The target is an AraC-type arabinose-binding/dimerisation domain-containing protein.

Target sequence: MPRLIASPTVVQAAGNKPKRIEEFVGRVNTQTEGVSVARMKSPPGWIEPGQRPDFEEITVVLQGTVRVHHEAGVLEVPAGQAVITAPGEWVKYETPDGAEYIAICLPAFSPDTVHRDETP

Starting antibody Fv, numbered sequentially along its heavy (H:) and light (L:) chains: VH: EVQLVESGGGVVQPGGSLRLSCVASGFTISGYIMNWVRQAPGKGLEWVAFVTTSRGIAYYAESVRGRFTISRDDSKNTVFLQMDSLRPEDTAIYYCAKDSYQAGNYNSGDYFDHWGQGTLVTVSS VL: QSALTQPASVSGSPGQSITISCTGTTSDIELYNFVSWYQQHPGKAPKAIIFDVSKRPSGISNRFSGSKFGNTASLTISGLQAEDEADYYCAAAEIWGGLLFGGGTKVTVL

Predicted structure:
Amino acid sequence: MPRLIASPTVVQAAGNKPKRIEEFVGRVNTQTEGVSVARMKSPPGWIEPGQRPDFEEITVVLQGTVRVHHEAGVLEVPAGQAVITAPGEWVKYETPDGAEYIAICLPAFSPDTVHRDETP
Amino acid sequence: EVQLVESGGGVVQPGGSLRLSCVASGFTISGYIMNWVRQAPGKGLEWVAFVTTSRGIAYYAESVRGRFTISRDDSKNTVFLQMDSLRPEDTAIYYCAKDSYQAGNYNSGDYFDHWGQGTLVTVSS
Amino acid sequence: QSALTQPASVSGSPGQSITISCTGTTSDIELYNFVSWYQQHPGKAPKAIIFDVSKRPSGISNRFSGSKFGNTASLTISGLQAEDEADYYCAAAEIWGGLLFGGGTKVTVL
């Protein structure tokens, strides 16, 4: 039986500026552990601490550009493109000009599994 | 030393136009978000507009949307505010302000860390 | 759009501590830690004195401190001095961009 997700739950975002995270599927809105799916509206000048998550993350960019810092350099992901980051990979996300994107985590995002760098 | 110097203010009639400039020194504006903030005489601060870093995307307060245009020329280290269809309520000191955001630097905070001294715009009949 | 509410004025004597309140919505203040405070002397540009609720920019006296509780941010000036007489504005980062400023508080040193 198909199940309608009538509305997302807005959840707290990390980073230096207010970013809107709408979780449609995941640990908060649907008590789902196998995957999370969220729509991100990220303002210009947003950046978060680096992270080394236990989960795989797929980011599909709908508008703007997501900048992905990684150990070997920097990847720019414009609208119409996507990026996959593997579990245990160090990454740091940034949206210098703003972006709207879908983030999918496998297993579902958790504060306990994201492993963000210490904030000074 | 970081400096922001605004110019282009003056007296205009309602419906008129002015173009403000903000010249930066002590840093290059490329990579930074730049803002205009205004203050009507005897009143508080009101954010007007900002322009983003590399792609130069503009955002506006509702009170000025459709009448004002913010832009940047990184080769001249200058931010502009084109003000059209001016109204008496646009009378204010206009400040240029730098967002604290630095690319790649999570710890730069979220505030306006440098301000110019402002340029006065008076709209009167 | 909600406005941030500040008292119109606060006064104190030299050496006292004063506190300026800044009340907003849950999305302006309670949920996020992006409150900044600006000092403005007459005829001068604003100057940032607090960011991210409680952090001080380089060169700002530790007499200035910030905090929040619920939907209210607070600026405290300890050891009040004559040069602290100025207008003070709180600001909250908006989700859609820019800063939402409070109406300002005039501090008078008696």

All structures and binding effects described here are computed, and none has been measured.

The first mutant, H:I33L with L:F34E, is flagged for a possible loss of affinity. In the template, here the starting design, H:Ile33 of CDR-H1 rests against target Pro44, which leucine only grazes. L:Phe34 of CDR-L1 lies along the target loop from Gly15 to Pro18. Glutamate keeps most of this contact and hydrogen-bonds to the Lys17 backbone, but loses Gly15. The salt bridge from H:Asp99 to Lys17 also disappears, as do the hydrogen bonds from H:Thr53 to target Asp97. The new polar contact apparently cannot repay these losses, and the template is retained.

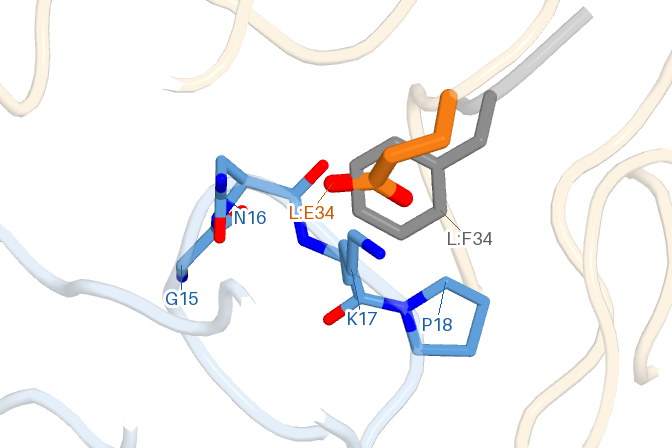
L:F34E beside target Gly15, Asn16, Lys17 and Pro18, with the old side chain in gray, the new one in orange and the target in blue. Each close-up shows one of several predicted models, with close polar atoms joined by dashes; the text counts only contacts that most of the models share.

The binder with H:A103L and H:Y106P, both in CDR-H3, is predicted to outbind the template. Alanine at H:103 scarcely reaches target Arg67 and Glu94, whereas the longer leucine packs against Pro96. Proline at H:106 preserves the tyrosine's contacts with Ile47, Glu48 and Pro49 and adds Lys92. Extra nonpolar contact and a stiffer loop could both contribute, evidently outweighing the loss of the H:Thr53 hydrogen bonds and of the contact between L:Trp96 and target Lys41. This mutant becomes the template.

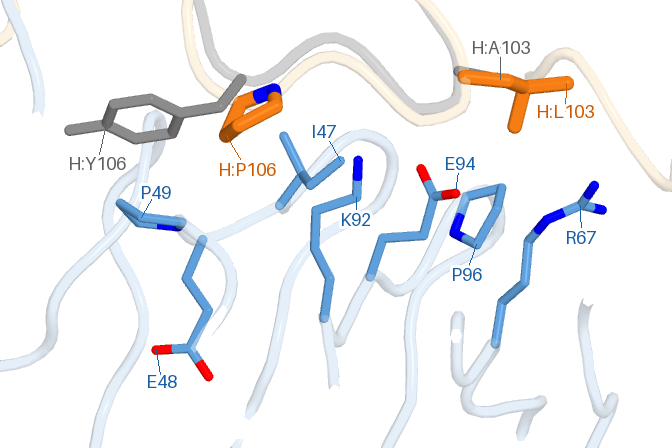
H:Y106P and H:A103L with target Ile47, Glu48, Pro49, Lys92 and Pro96.

The modelled interaction suffers severely when H:R55H is combined with H:G109Y. In the template, H:Arg55 of CDR-H2 lies against target Asp97 and forms a backbone hydrogen bond with it, while H:Gly109 of CDR-H3 sits at the edge of Asn16. The mutant has no reliable pose, so its contacts cannot be read. A tyrosine may be hard to accommodate where the loop had no side chain, but this pair alone cannot show which replacement is responsible. Neither is kept.

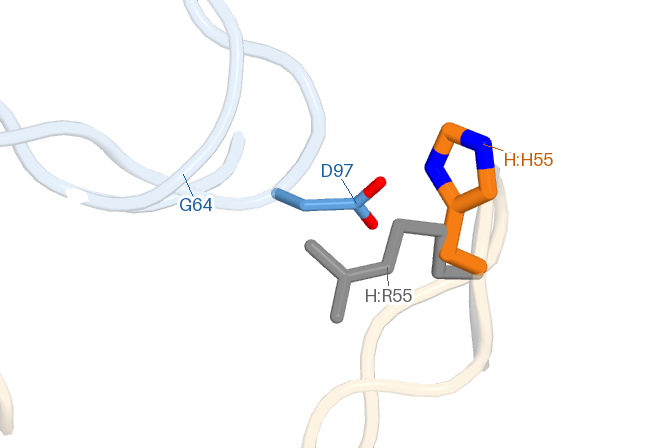
H:R55H near target Gly64 and Asp97.

A possible affinity loss is flagged for H:P106G with L:F34L. Glycine gives up the proline's packing on target Ile47, Glu48, Pro49 and Lys92, and probably loosens CDR-H3. Leucine at L:34 retains Lys17 but not Asn16 or Pro18. The binder shifts, and although L:Tyr32 moves onto Asn16 and Lys17, the H:Asp99 salt bridge and the hydrogen bond from H:Thr52 to Asp97 are broken. Both replacements remove contact surface, a plausible cause of the decline, and the template stands.

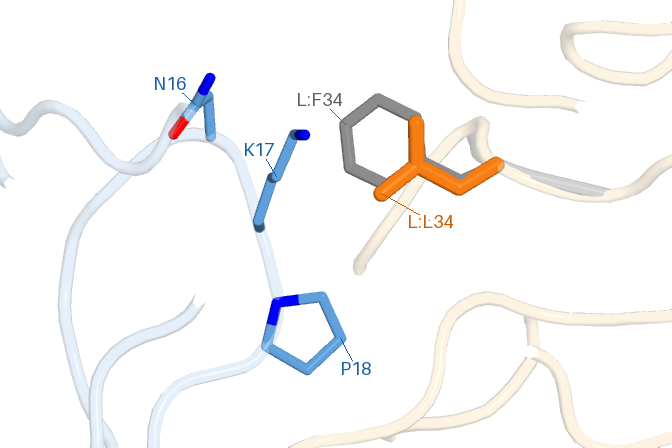
L:F34L with target Asn16, Lys17 and Pro18, the old binder superposed on the new pose.

The mutant carrying H:Y101M and H:N107K is expected to bind far more weakly than the template, and cannot be placed on the target with confidence. H:Tyr101 of CDR-H3 normally covers target Gly45 and Ile47 and hydrogen-bonds to Glu94. Methionine offers neither the flat ring nor the hydroxyl. Since H:Asn107 only brushes target Thr119 and Pro120, the tyrosine seems the greater loss, though the lysine may also be unfavorable. The pair is discarded.

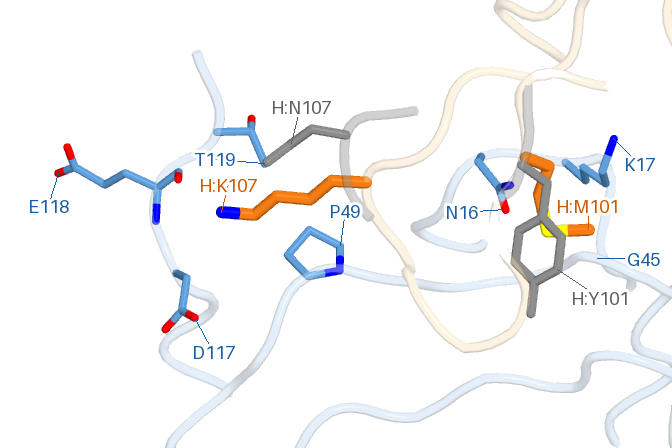
H:Y101M and H:N107K laid onto the template's pose, near target Asn16, Lys17, Gly45, Pro49 and Thr119.

The predicted interaction benefits from H:R55H paired with L:E30M. Histidine keeps the arginine's packing and backbone hydrogen bond at target Asp97 and adds a further hydrogen bond, its compact ring perhaps holding a donor closer to the carboxylate. Neither glutamate nor methionine at L:30, in CDR-L1, makes steady contact with the target. The histidine therefore offers the more visible explanation, although its effect is not isolated. Its tolerance here also suggests that H:G109Y caused the earlier collapse. Both replacements enter the template.

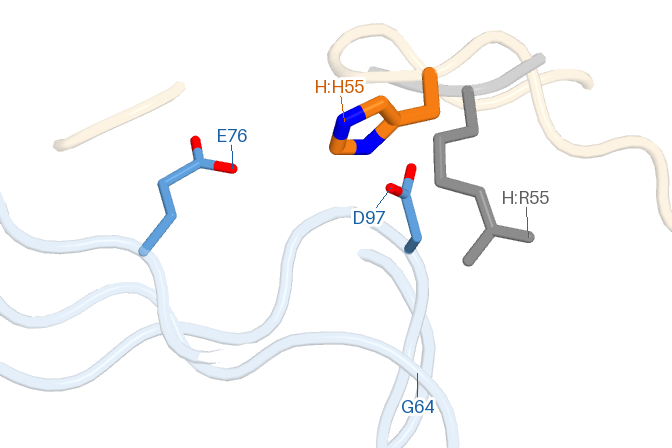
H:R55H among target Gly64, Glu76 and Asp97.

Reverting with H:H55R while introducing H:L103Y raises a flag for a possible large loss of affinity. Arginine keeps the backbone hydrogen bond to target Asp97 and reaches Thr65, but lacks the histidine's other contacts with the aspartate. At H:103, leucine lies against Arg67 and Pro96, whereas tyrosine exchanges Pro96 for Glu94. H:Pro106 also loses Lys92. Because arginine was workable in earlier templates, the size of the decline suggests that the bulky ring fits poorly. The template is unchanged.

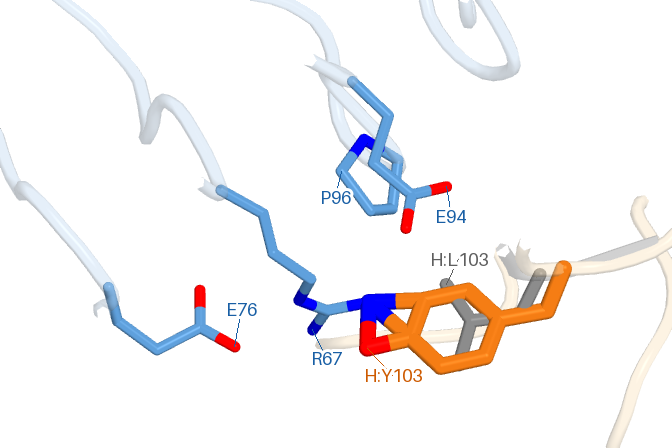
H:L103Y with target Arg67, Glu76, Glu94 and Pro96.

The binder with H:T52I and L:I95W falls far short of the template in predicted affinity. Isoleucine at H:52, in CDR-H2, packs on target Pro44 and Asp97 as threonine does, but has no hydroxyl to bond with the aspartate. In CDR-L3, tryptophan turns the glancing contacts of L:Ile95 into packing on Pro18, Lys19, Arg20 and Lys41. The pose shifts, however, and H:His55 loses its backbone bond to Asp97, H:Ile57 leaves that residue, and H:Tyr59 leaves Pro44. The added light-chain contact appears to be poor compensation for a disturbed CDR-H2, and the mutant is set aside.

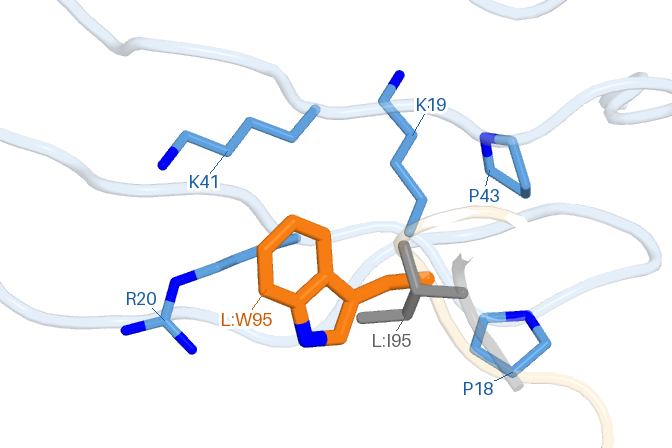
L:I95W beside target Pro18, Lys19, Arg20, Lys41 and Pro43.

The computed interaction deteriorates sharply with H:T52N and H:I57F, and no dependable pose emerges. Both template residues lie against target Asp97, with H:Thr52 also touching Pro44. Asparagine can donate a hydrogen bond, but differs from threonine in reach and shape, while phenylalanine adds bulk nearby. The site may need a precisely placed hydroxyl, or may simply be crowded by the ring. Neither replacement is carried forward.

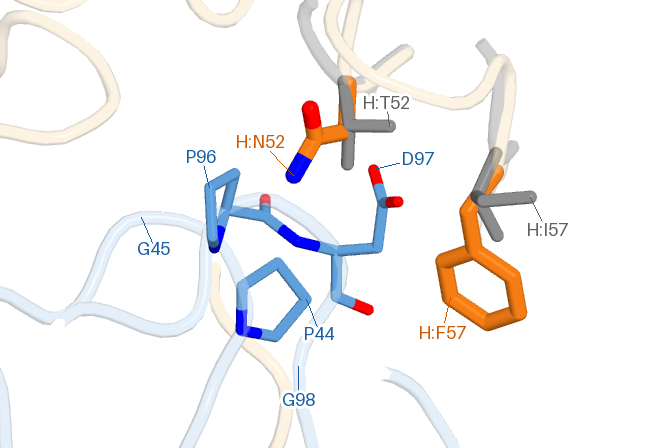
H:T52N and H:I57F laid onto the template's pose, near target Pro44, Gly45, Pro96, Asp97 and Gly98.

H:Y101R with L:L31F is flagged for a possible steep fall in affinity, again without a trustworthy pose. Arginine could in principle pair with target Glu94, but its flexible, charged chain is a poor substitute for a ring lying across Gly45, Ile47 and Pro96. It would also bring positive charge near Lys17. L:Leu31 of CDR-L1 makes only marginal contact with target Gln12, so suspicion falls mainly, though not conclusively, on H:101. The template is kept.

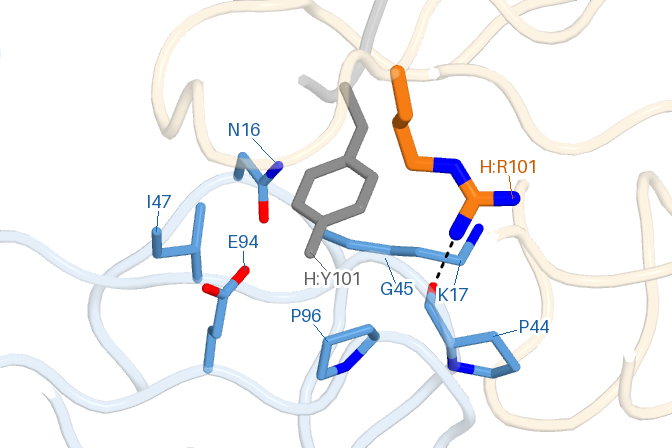
H:Y101R among target Lys17, Pro44, Gly45, Ile47, Glu94 and Pro96.

The mutant bearing H:N107T and L:F34I is predicted to underperform the template by a wide margin. Threonine loses the asparagine's contact with target Pro120. Isoleucine, like leucine before it, touches only Lys17 of the Gly15 to Pro18 stretch covered by phenylalanine. As the binder shifts, H:Thr53 and H:Ser54 gain backbone bonds to Asp97, but H:His55 and H:Tyr59 each lose a hydrogen bond there. A branched aliphatic side chain seems unable to span the loop as the ring does. This pair is also dropped.

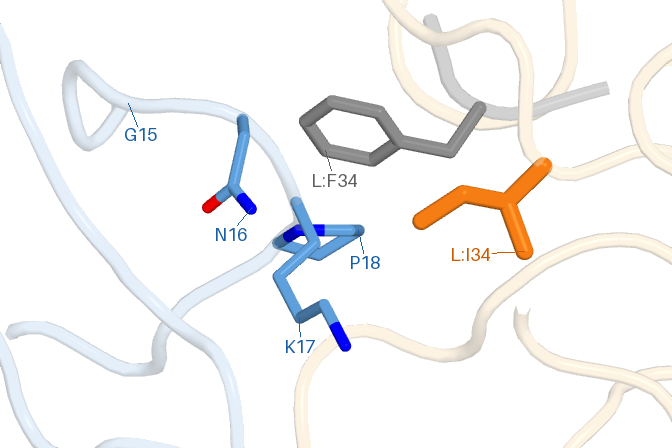
L:F34I against target Gly15, Asn16, Lys17 and Pro18.

Modelled binding benefits from H:N105E together with L:I29P. Their own contacts do not explain the gain: H:105 in CDR-H3 just skims target Ile47 as either residue, and L:29 makes no steady contact before or after. The visible changes are among the neighbors in CDR-L1, where L:Met30 now packs on Gln12 and L:Leu31 takes over Pro18 from L:Tyr32. Proline may reshape this loop favorably, but a contribution from the glutamate cannot be excluded. The mutant becomes the new template.

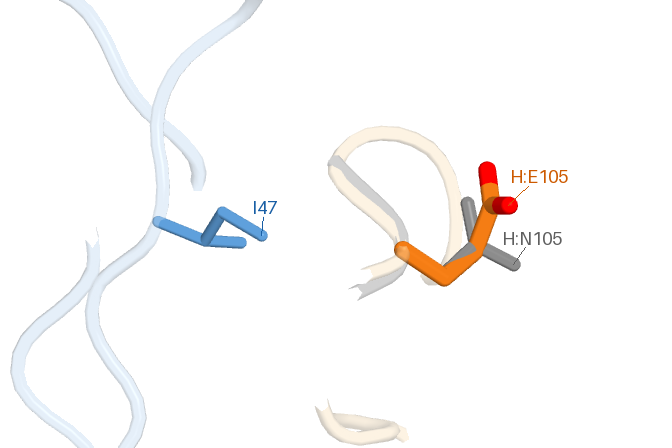
H:N105E beside target Ile47.

A possible large affinity loss is flagged for H:T53N with H:Y101F. Asparagine at H:53, in CDR-H2, forfeits only faint contacts with target Pro96 and Asp97. Phenylalanine, lacking the tyrosine's hydroxyl, loses the bond to Glu94, leaves Ile47 and Pro96, and settles on Lys17 and Gly45. The H:Asp99 salt bridge, the H:Leu103 contact with Pro96 and the backbone bond from H:Gly104 to Lys92 are lost as well. The hydroxyl may thus position both the ring and the surrounding loop, although the asparagine's share is unknown. The template stays.

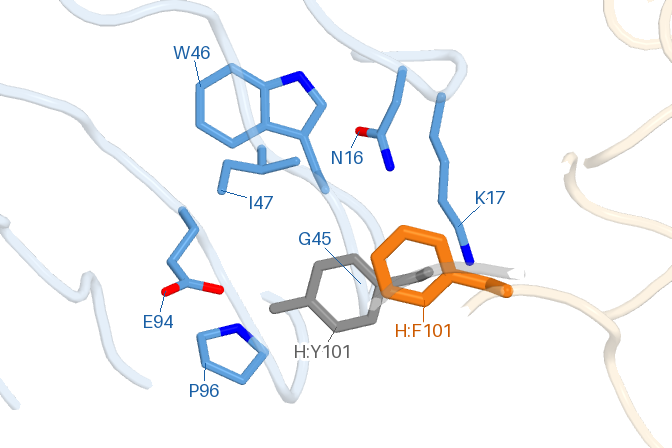
H:Y101F with target Lys17, Gly45, Ile47, Glu94 and Pro96.

The binder with H:D99V and L:F34L is expected to be much weaker than the template, and its pose is unresolved. Valine at H:99, in CDR-H3, cannot form the salt bridge to target Lys17, and leucine removes the ring that covers Asn16, Lys17 and Pro18. Both replacements weaken the hold on the same loop, which may explain why this mutant fares worse than the earlier one containing L:F34L. Neither is adopted.

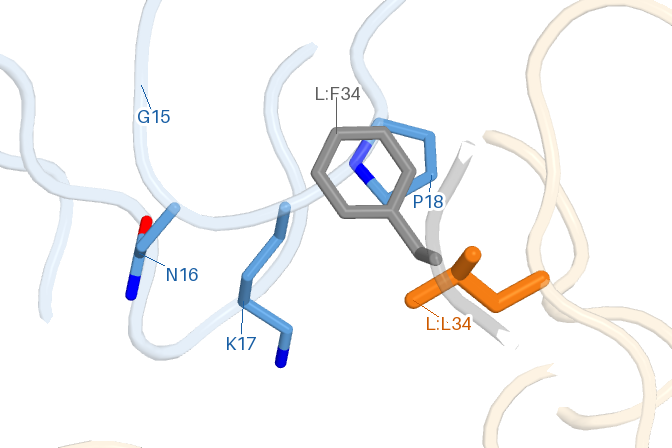
L:F34L beside target Gly15, Asn16, Lys17 and Pro18.

The best design therefore carries H:R55H, H:A103L, H:N105E, H:Y106P, L:I29P and L:E30M. Its interface is modelled with confidence, and it is predicted to bind far better than the starting antibody.

Final sequence: VH: EVQLVESGGGVVQPGGSLRLSCVASGFTISGYIMNWVRQAPGKGLEWVAFVTTSHGIAYYAESVRGRFTISRDDSKNTVFLQMDSLRPEDTAIYYCAKDSYQLGEPNSGDYFDHWGQGTLVTVSS VL: QSALTQPASVSGSPGQSITISCTGTTSDPMLYNFVSWYQQHPGKAPKAIIFDVSKRPSGISNRFSGSKFGNTASLTISGLQAEDEADYYCAAAEIWGGLLFGGGTKVTVL

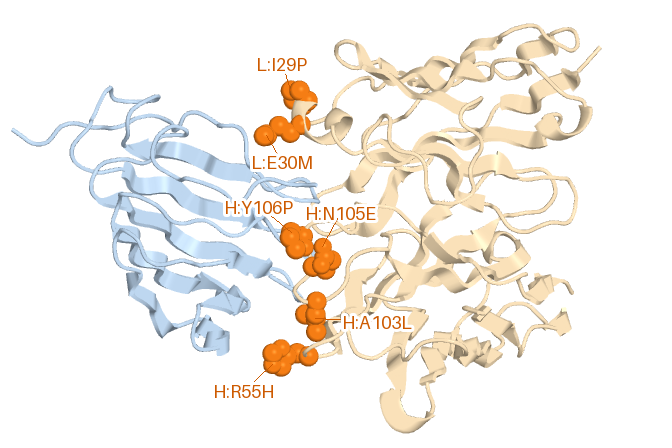
The whole final complex, with the target in pale blue, the binder in pale orange and the side chains that differ from the start as orange spheres.

Although replacements were always made in pairs, the predictions consistently favor a binder that holds three regions of the target. At the Asn16 to Pro18 loop, they favor the aromatic ring of L:Phe34 and acidic partners for Lys17 at H:Asp99 and H:Asp110. Around Pro44 and Asp97, they favor nonpolar packing on the proline from H:Ile33, H:Phe50 and H:Tyr59, with compact hydrogen-bond donors, H:Thr52 and H:His55, facing the aspartate. Across Ile47, Lys92, Glu94 and Pro96, they favor H:Tyr101 with both ring and hydroxyl, the backbone bonds of H:Gly104, and moderately sized nonpolar residues in H:Leu103 and H:Pro106. At the periphery, L:Pro29, L:Met30 and H:Glu105 accompany predicted gains for less certain reasons.

The predictions argue against substituting H:Tyr101, L:Phe34 or H:Thr52, neutralizing H:Asp99, or reducing H:106 to glycine. Added aromatic bulk at H:57, H:103, H:109, L:31 or L:95 appears only in mutants predicted to bind much more weakly. On this target, the models favor modest additions that leave the contacts with Lys17, Glu94 and Asp97 in place.